# Shaping a minibinder for TusA

The target is the sulfurtransferase TusA from Pseudomonadota.

Target sequence: MTDSSQIMLNPALLSDDAFCQDWGLFRSGEHNNLNINAQIEHYVDGKGLACPMPLLKLKMALKKTALGHAVYVTATDPNSKRDIAAFCQHAGYTLVQHTSITPSENTTDTIFHSIITKNC

Starting binder sequence: DRLELLANVYISDRELEKFLEQLADFFKDNDPNVRKEAKRALRSLKKGARQAVMITKDEDGDDILFIIEREGDRFRVRIYEIQ

Folding the sequences together gives this model.
């Protein structure tokens, strides 16, 4: 168990039902190499959005995110997962990603979770 | 004016309408005309226009510029913030 398993949250997020549901899915997964040492300040619900909408929303959230804090994004479009990764690599931001599956009445949904730390 | 690149991606022809609808939904509270502008852009591109340009505002009042350009069987979407 590494100390990176300790993730701090902006308390205001606890009143957001979509955040709580998505965060619950993230936390229920196995995270042996989770390396997050920052407060999650903002949440972006990008589920059901086509690329590049989740990336656009992420960048707008990052504008109002304090240095050293993080944005948590969920998406269902695999192109958005790639776009977020490419953006973080170019910008030098720390990125943690996790994929979870959420069954639905008619389909099984795959959710891509991303945690981006604004470290510069 | 200074332009900050927010996105530079390709979307398929079949994804164009969904993208423009979601763009309009995201900015609707900041720009009451964005849905009309998105519908106009969609109609133009469906009729074969090579390019559509849209400007809207984010929650801070900054201008957000969208350039949607046909490249073969796909669209190149570039999004800028104007400062």

Every structure here, and every gain, loss or tie, is computed rather than measured.

## 1. What does A7->E do in the binder's first strand?

Result: The calculation strongly disfavors it, and the starting design remains the current lead.

Binder A7 rests against target P52, whereas the glutamate version cannot be placed reliably on TusA. A long, charged side chain may fit poorly where a methyl group meets the proline ring.

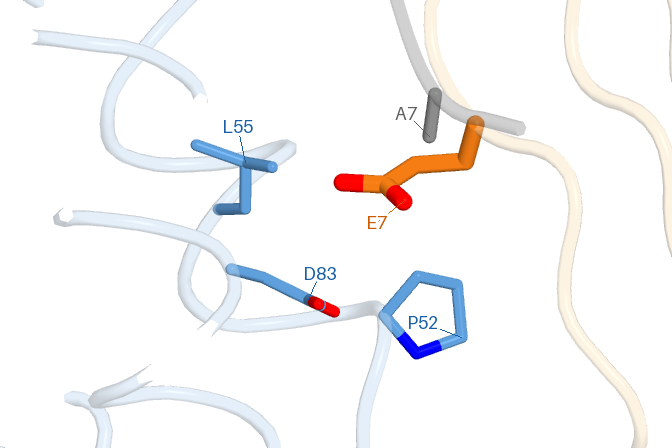
A7->E near target P52, L55 and D83, with the old side chain in gray, the new one in orange and target residues in blue. Throughout, dashed lines are the polar contacts of just the one model drawn; the text counts only contacts that most of the models share.

## 2. How does L6->V/Y10->I fare in the same strand?

Result: The pair is expected to help and becomes the current lead.

Binder L6 touches target K59 and makes a backbone hydrogen bond to it, while V6 lies against target L56 and K59. Binder L5 also loses its backbone bond to K59, but binder E4 gains a salt bridge there. Position 10 has no lasting target contact either way. Valine and isoleucine both suit strands, so either change could be responsible.

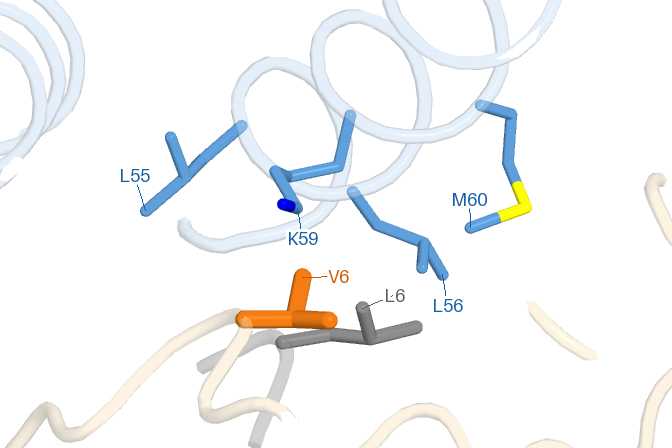
L6->V beside target L55, L56, K59 and M60.

## 3. What happens with F26->L in the first helix?

Result: This change is expected to hurt badly and is dropped.

Binder F26 lies across target M53, K57 and M60. Leucine reaches all of these and target L56 too, so the list of neighbors does not explain the loss. Perhaps a broad aromatic ring fits the flexible methionines better than a branched side chain does.

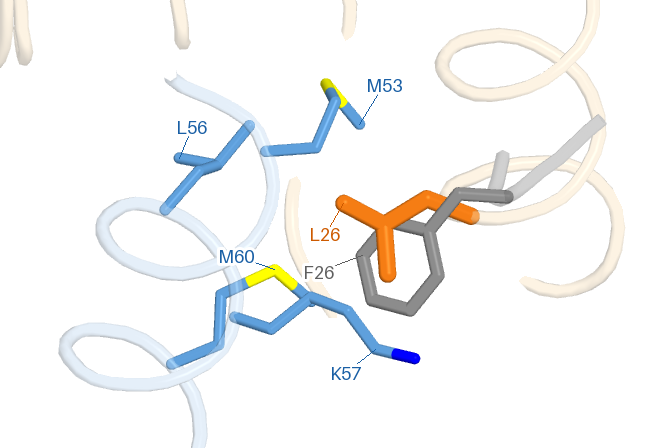
F26->L among target M53, L56, K57 and M60.

## 4. What comes of L23->Y/I64->V?

Result: The design is heavily disfavored, so the current lead stands.

In the binder's helix, L23 grazes target M53 and L56, and Y23 only brushes M53. In the third strand, both I64 and V64 meet target M60. These small shifts leave the large penalty unexplained. Tyrosine may be awkward to accommodate, or the shorter valine may leave a gap.

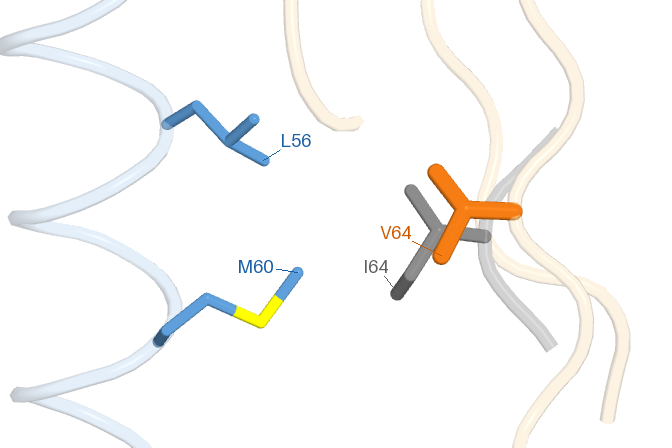
I64->V next to target L56 and M60.

## 5. What is the effect of D63->L in the third strand?

Result: The calculation favors it, making this design the current lead.

Neither aspartate nor leucine at binder position 63 keeps contact with TusA. Elsewhere, binder L23 settles against target M53, while binder F27 eases away from target L56 and binder E59 loses its salt bridge to target K64. The benefit is presumably indirect, perhaps because leucine suits a strand better than aspartate.

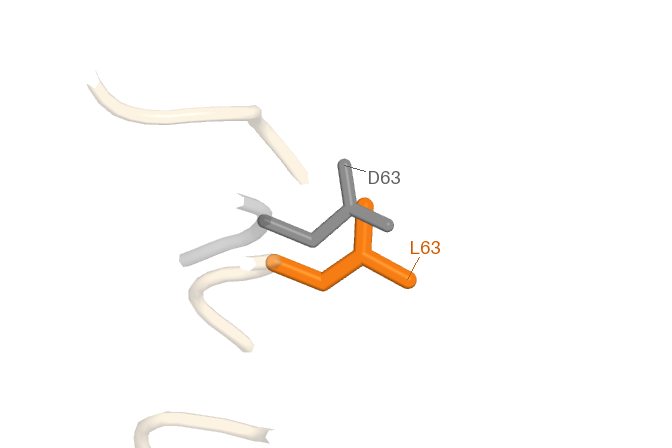
D63->L, with no target residue near enough to draw.

## 6. How does V6->S/F26->N compare?

Result: It is expected to hurt, and neither change is kept.

Binder S6 stays against target K59 but lacks valine's contact with target L56. Binder N26 still meets target M53 and now hydrogen bonds to K57, yet no longer reaches M60. The new bond probably cannot repay the lost nonpolar contact, though each change's share is unknown.

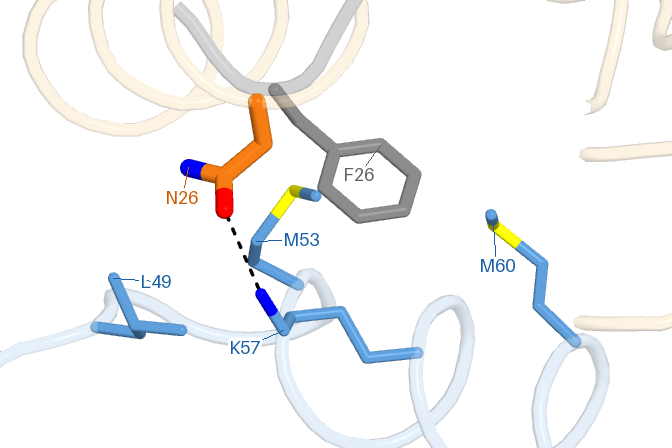
F26->N with target L49, M53, K57 and M60.

## 7. What if E21->D/E81->D shortens two acids?

Result: The calculation sees little difference, and the current lead is retained.

Binder position 21 has no persistent target partner in either form. In the fourth strand, binder E81 forms salt bridges with target K59 and K63, while the shorter D81 reaches only K63. Binder D60 loses its bridge to K63 as well, suggesting that some of these charge pairs are dispensable.

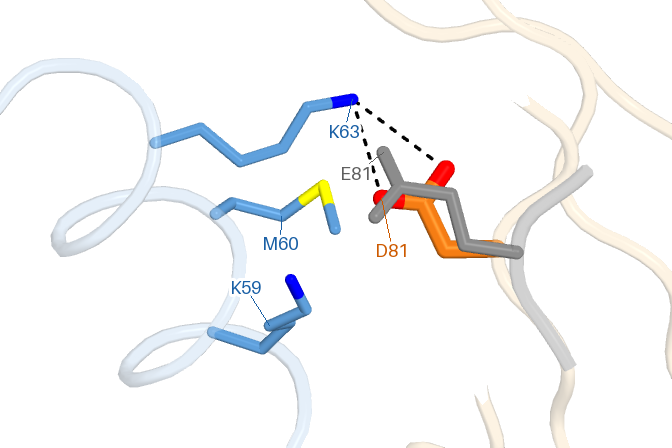
E81->D near target K59, M60 and K63.

## 8. Where does V9->H/Q22->W take the design?

Result: The pair is strongly disfavored and set aside.

Binder V9 nestles against target C51, P52 and D83. Binder Q22 hydrogen bonds to the backbone of target G48 and A50 while touching L49 and M53. The changed binder has no dependable predicted placement. Both replacements add bulk near this target loop and tryptophan removes the amide, so crowding or lost bonds could be to blame.

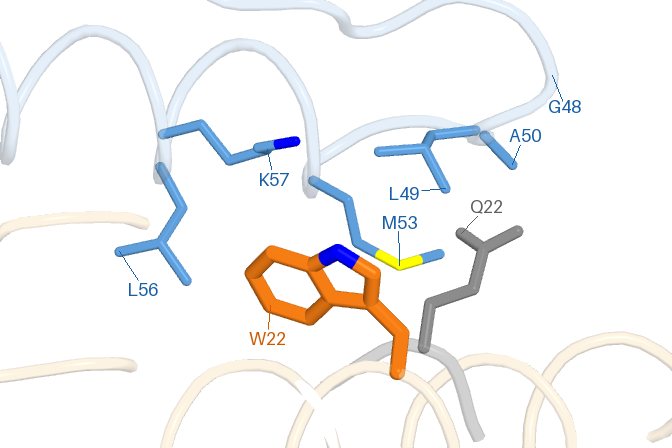
Q22->W with target G48, L49, A50, M53, L56 and K57.

## 9. What does F27->K/E81->N do?

Result: It is expected neither to help nor to hurt, and is not carried forward.

Binder F27 only skims target L56, and K27 finds no regular partner. Binder N81 touches target K59 but gives up the salt bridges to K59 and K63. New contacts may compensate, including binder I64 with target L56 and binder I79 with target P52.

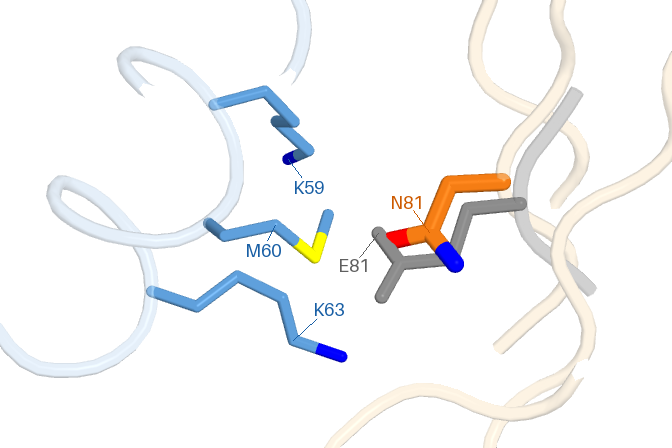
E81->N alongside target K59, M60 and K63.

## 10. How does the binder respond to D58->Y/E81->Q?

Result: The calculation rates it about level with the current lead, which stays.

In the second strand, binder D58 touches target M60 and pairs with the charge of target K63. Y58 lies against both without a salt bridge, and binder Q81 likewise touches K63 without one. Binder D60 and D62 still pair with that lysine, which may make other acids redundant.

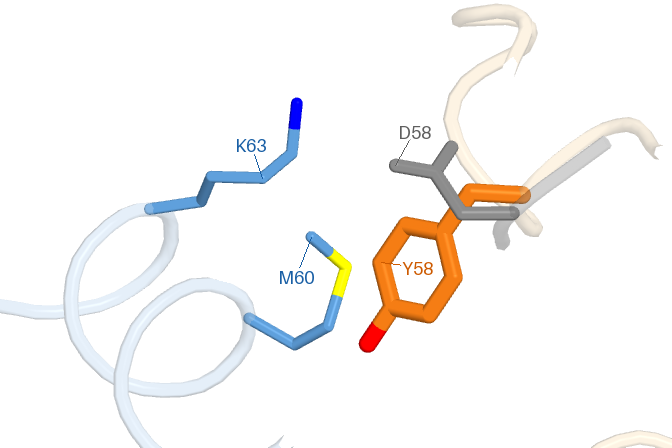
D58->Y beside target M60 and K63.

## 11. What follows from E15->S/F27->Q?

Result: The expected effect is roughly neutral, and the current lead holds.

Binder E15 sits near the like charge of target D77. Serine removes that potential repulsion and lightly brushes target A50. Binder Q27 loses phenylalanine's faint contact with target L56, and binder A7 slips away from target P52. Either the repulsion matters little or its relief is offset by the losses.

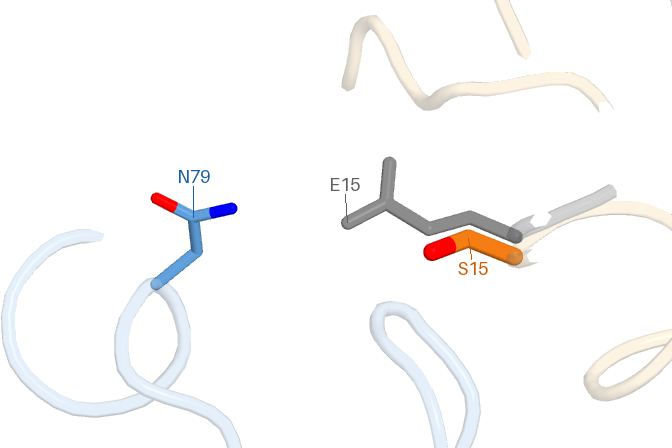
E15->S near target N79.

## 12. What is the outcome of Q22->V/D62->T?

Result: These changes are expected to hurt a great deal and are discarded.

Binder V22 keeps contact with target L49 and M53, but its side chain cannot hydrogen bond to the backbone of G48 and A50. Binder T62 only grazes target K63, where D62 forms a salt bridge. Since other bridges to K63 appear expendable, the lost hydrogen bonds are the likelier cause, although this pair does not isolate them.

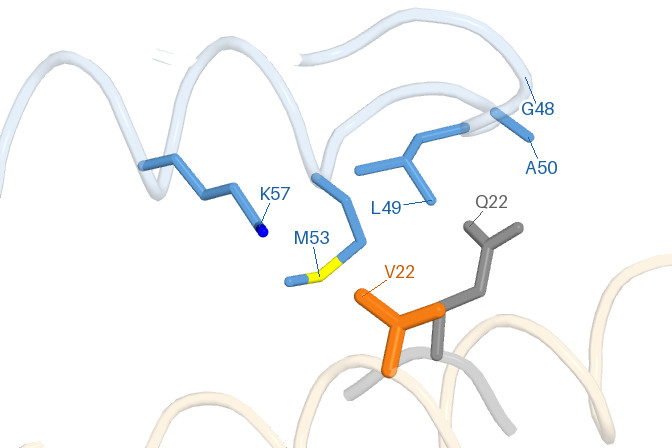
Q22->V facing target G48, L49, A50, M53 and K57.

## 13. What happens when E15->R/Q22->K adds positive charge?

Result: The calculation sharply disfavors the design, leaving the current lead in place.

Arginine at binder position 15 could in principle attract target D77, but no trustworthy complex emerges to show it. Lysine at position 22 can donate hydrogen bonds but, unlike glutamine, cannot accept them. Disrupted bonding to target G48 and A50 is again a plausible cause.

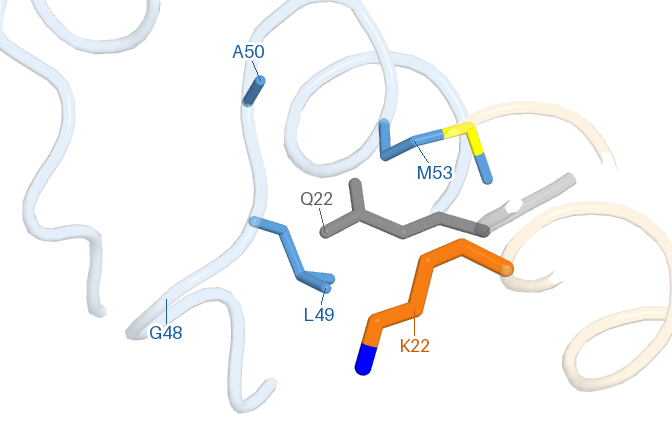
Q22->K by target G48, L49, A50 and M53.

## 14. How does F26->Q/D58->W turn out?

Result: The combination is disfavored and is not adopted.

Like asparagine earlier, binder Q26 touches target M53 and hydrogen bonds to K57 while losing M60. Binder W58 spreads over target K59, M60 and K63 at the cost of a salt bridge. Because an aromatic residue at position 58 is tolerated in design 10, suspicion falls mainly on the loss of F26.

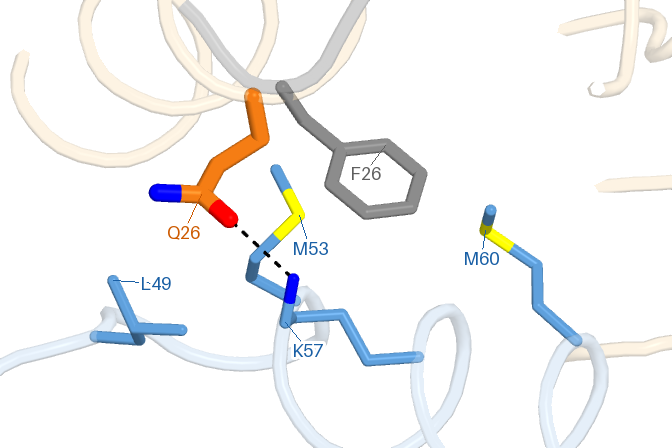
F26->Q amid target L49, M53, K57 and M60.

## 15. What does A7->N/L23->R bring?

Result: It is expected to hurt severely, so the current lead continues.

In that lead, binder A7 meets target P52 and binder L23 meets target M53. After the changes, the binder's position on TusA is too uncertain to read contacts from. Both put larger, polar groups at nonpolar contacts, and either could spoil the fit.

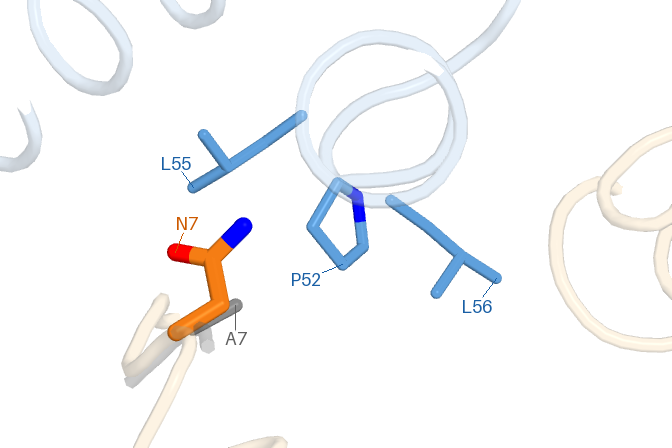
A7->N, overlaid on the earlier design's pose, with target P52, L55 and L56.

## 16. What about A7->I/L23->E at the same positions?

Result: This pair is also strongly disfavored and left behind.

Binder I7 reaches beyond target P52 to L55 and L56, while binder E23 hardly meets target M53. Binder E4 loses its bridge to target K59, and binder Q22 loses contact with M53. Isoleucine may be nudging the binder out of position despite its added contacts, or glutamate may be unwelcome beside methionine.

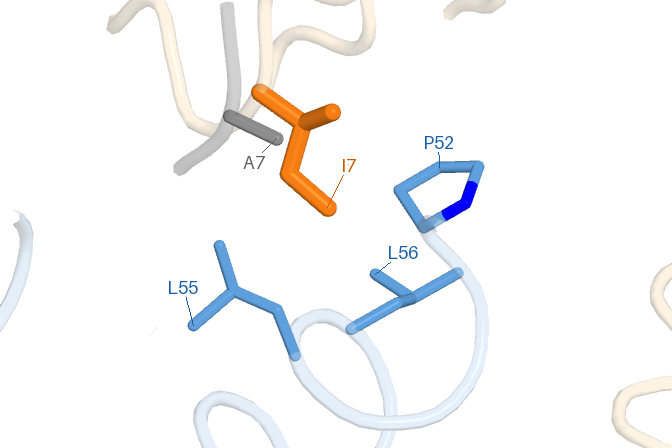
A7->I against target P52, L55 and L56.

## 17. How does L5->F/A7->S play out?

Result: The design is favored by the calculation and becomes the current lead.

Binder L5 has no consistent target contact, but F5 rests against target H90. Binder S7 trades alanine's contact with target P52 for a hydrogen bond to target D83. Binder V6 also gains target L55, and binder I79 gains P52, while binder L23 and I64 lose their methionine contacts. Serine seems small enough to fit while offering a hydroxyl to the acid, and phenylalanine gives the histidine a ring partner. Either or both could supply the gain.

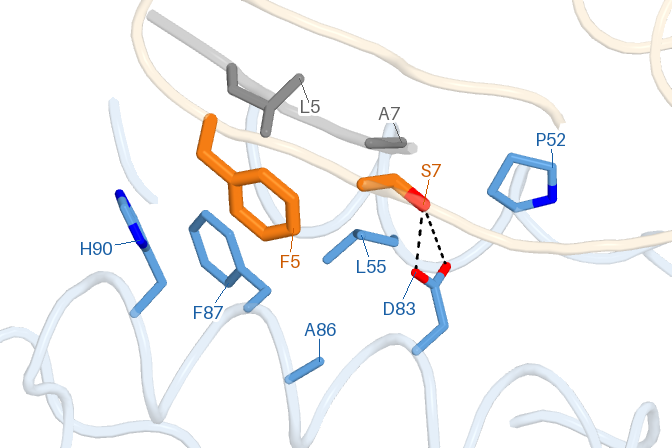
L5->F/A7->S with target P52, L55, D83, A86, F87 and H90.

## The best design

Design 17 is the best overall and is strongly favored over the start, with a confidently predicted interface. It carries L5->F/L6->V/A7->S/Y10->I/D63->L.

Final binder sequence: DRLEFVSNVIISDRELEKFLEQLADFFKDNDPNVRKEAKRALRSLKKGARQAVMITKDEDGDLILFIIEREGDRFRVRIYEIQ

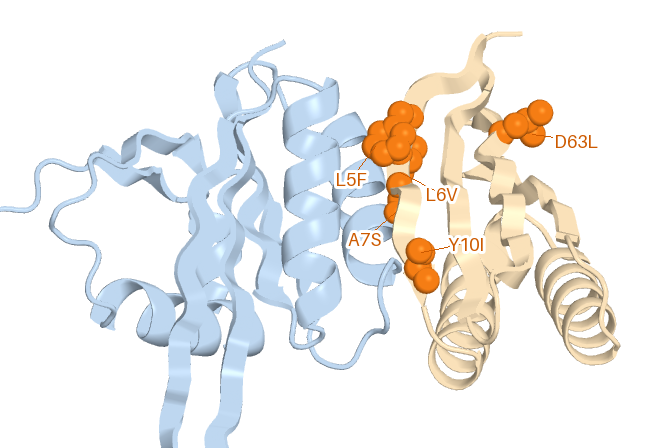
The final complex, with TusA in pale blue, the binder in pale orange and side chains that differ from the start as orange spheres.

## What TusA wants from a binder

The predictions favor a helix with glutamine at binder position 22, bonding to the backbone of target G48 and A50, and phenylalanine at 26, covering target M53, K57 and M60. Every design replacing either is disfavored, though only F26 is changed on its own. Binder V9, F19, F66 and I79 add nonpolar cover around target P52, M53 and L56, with the last three untested.

Along the binder's first strand, the calculation prefers phenylalanine at 5 by target H90, valine at 6 by target L55 and K59, and a small residue at 7, where serine can bond to target D83. These gains come from paired changes. Leucine at binder position 63 is favored by itself, so residues outside the interface deserve attention too.

Binder acids E4, D58, D62 and E81 complement target K59 and K63, but positions 58 and 81 accept neutral replacements with little predicted effect. The predictions argue against larger side chains at binder position 7, against tyrosine or charged residues in place of L23, and against giving up the amide of Q22 or the ring of F26.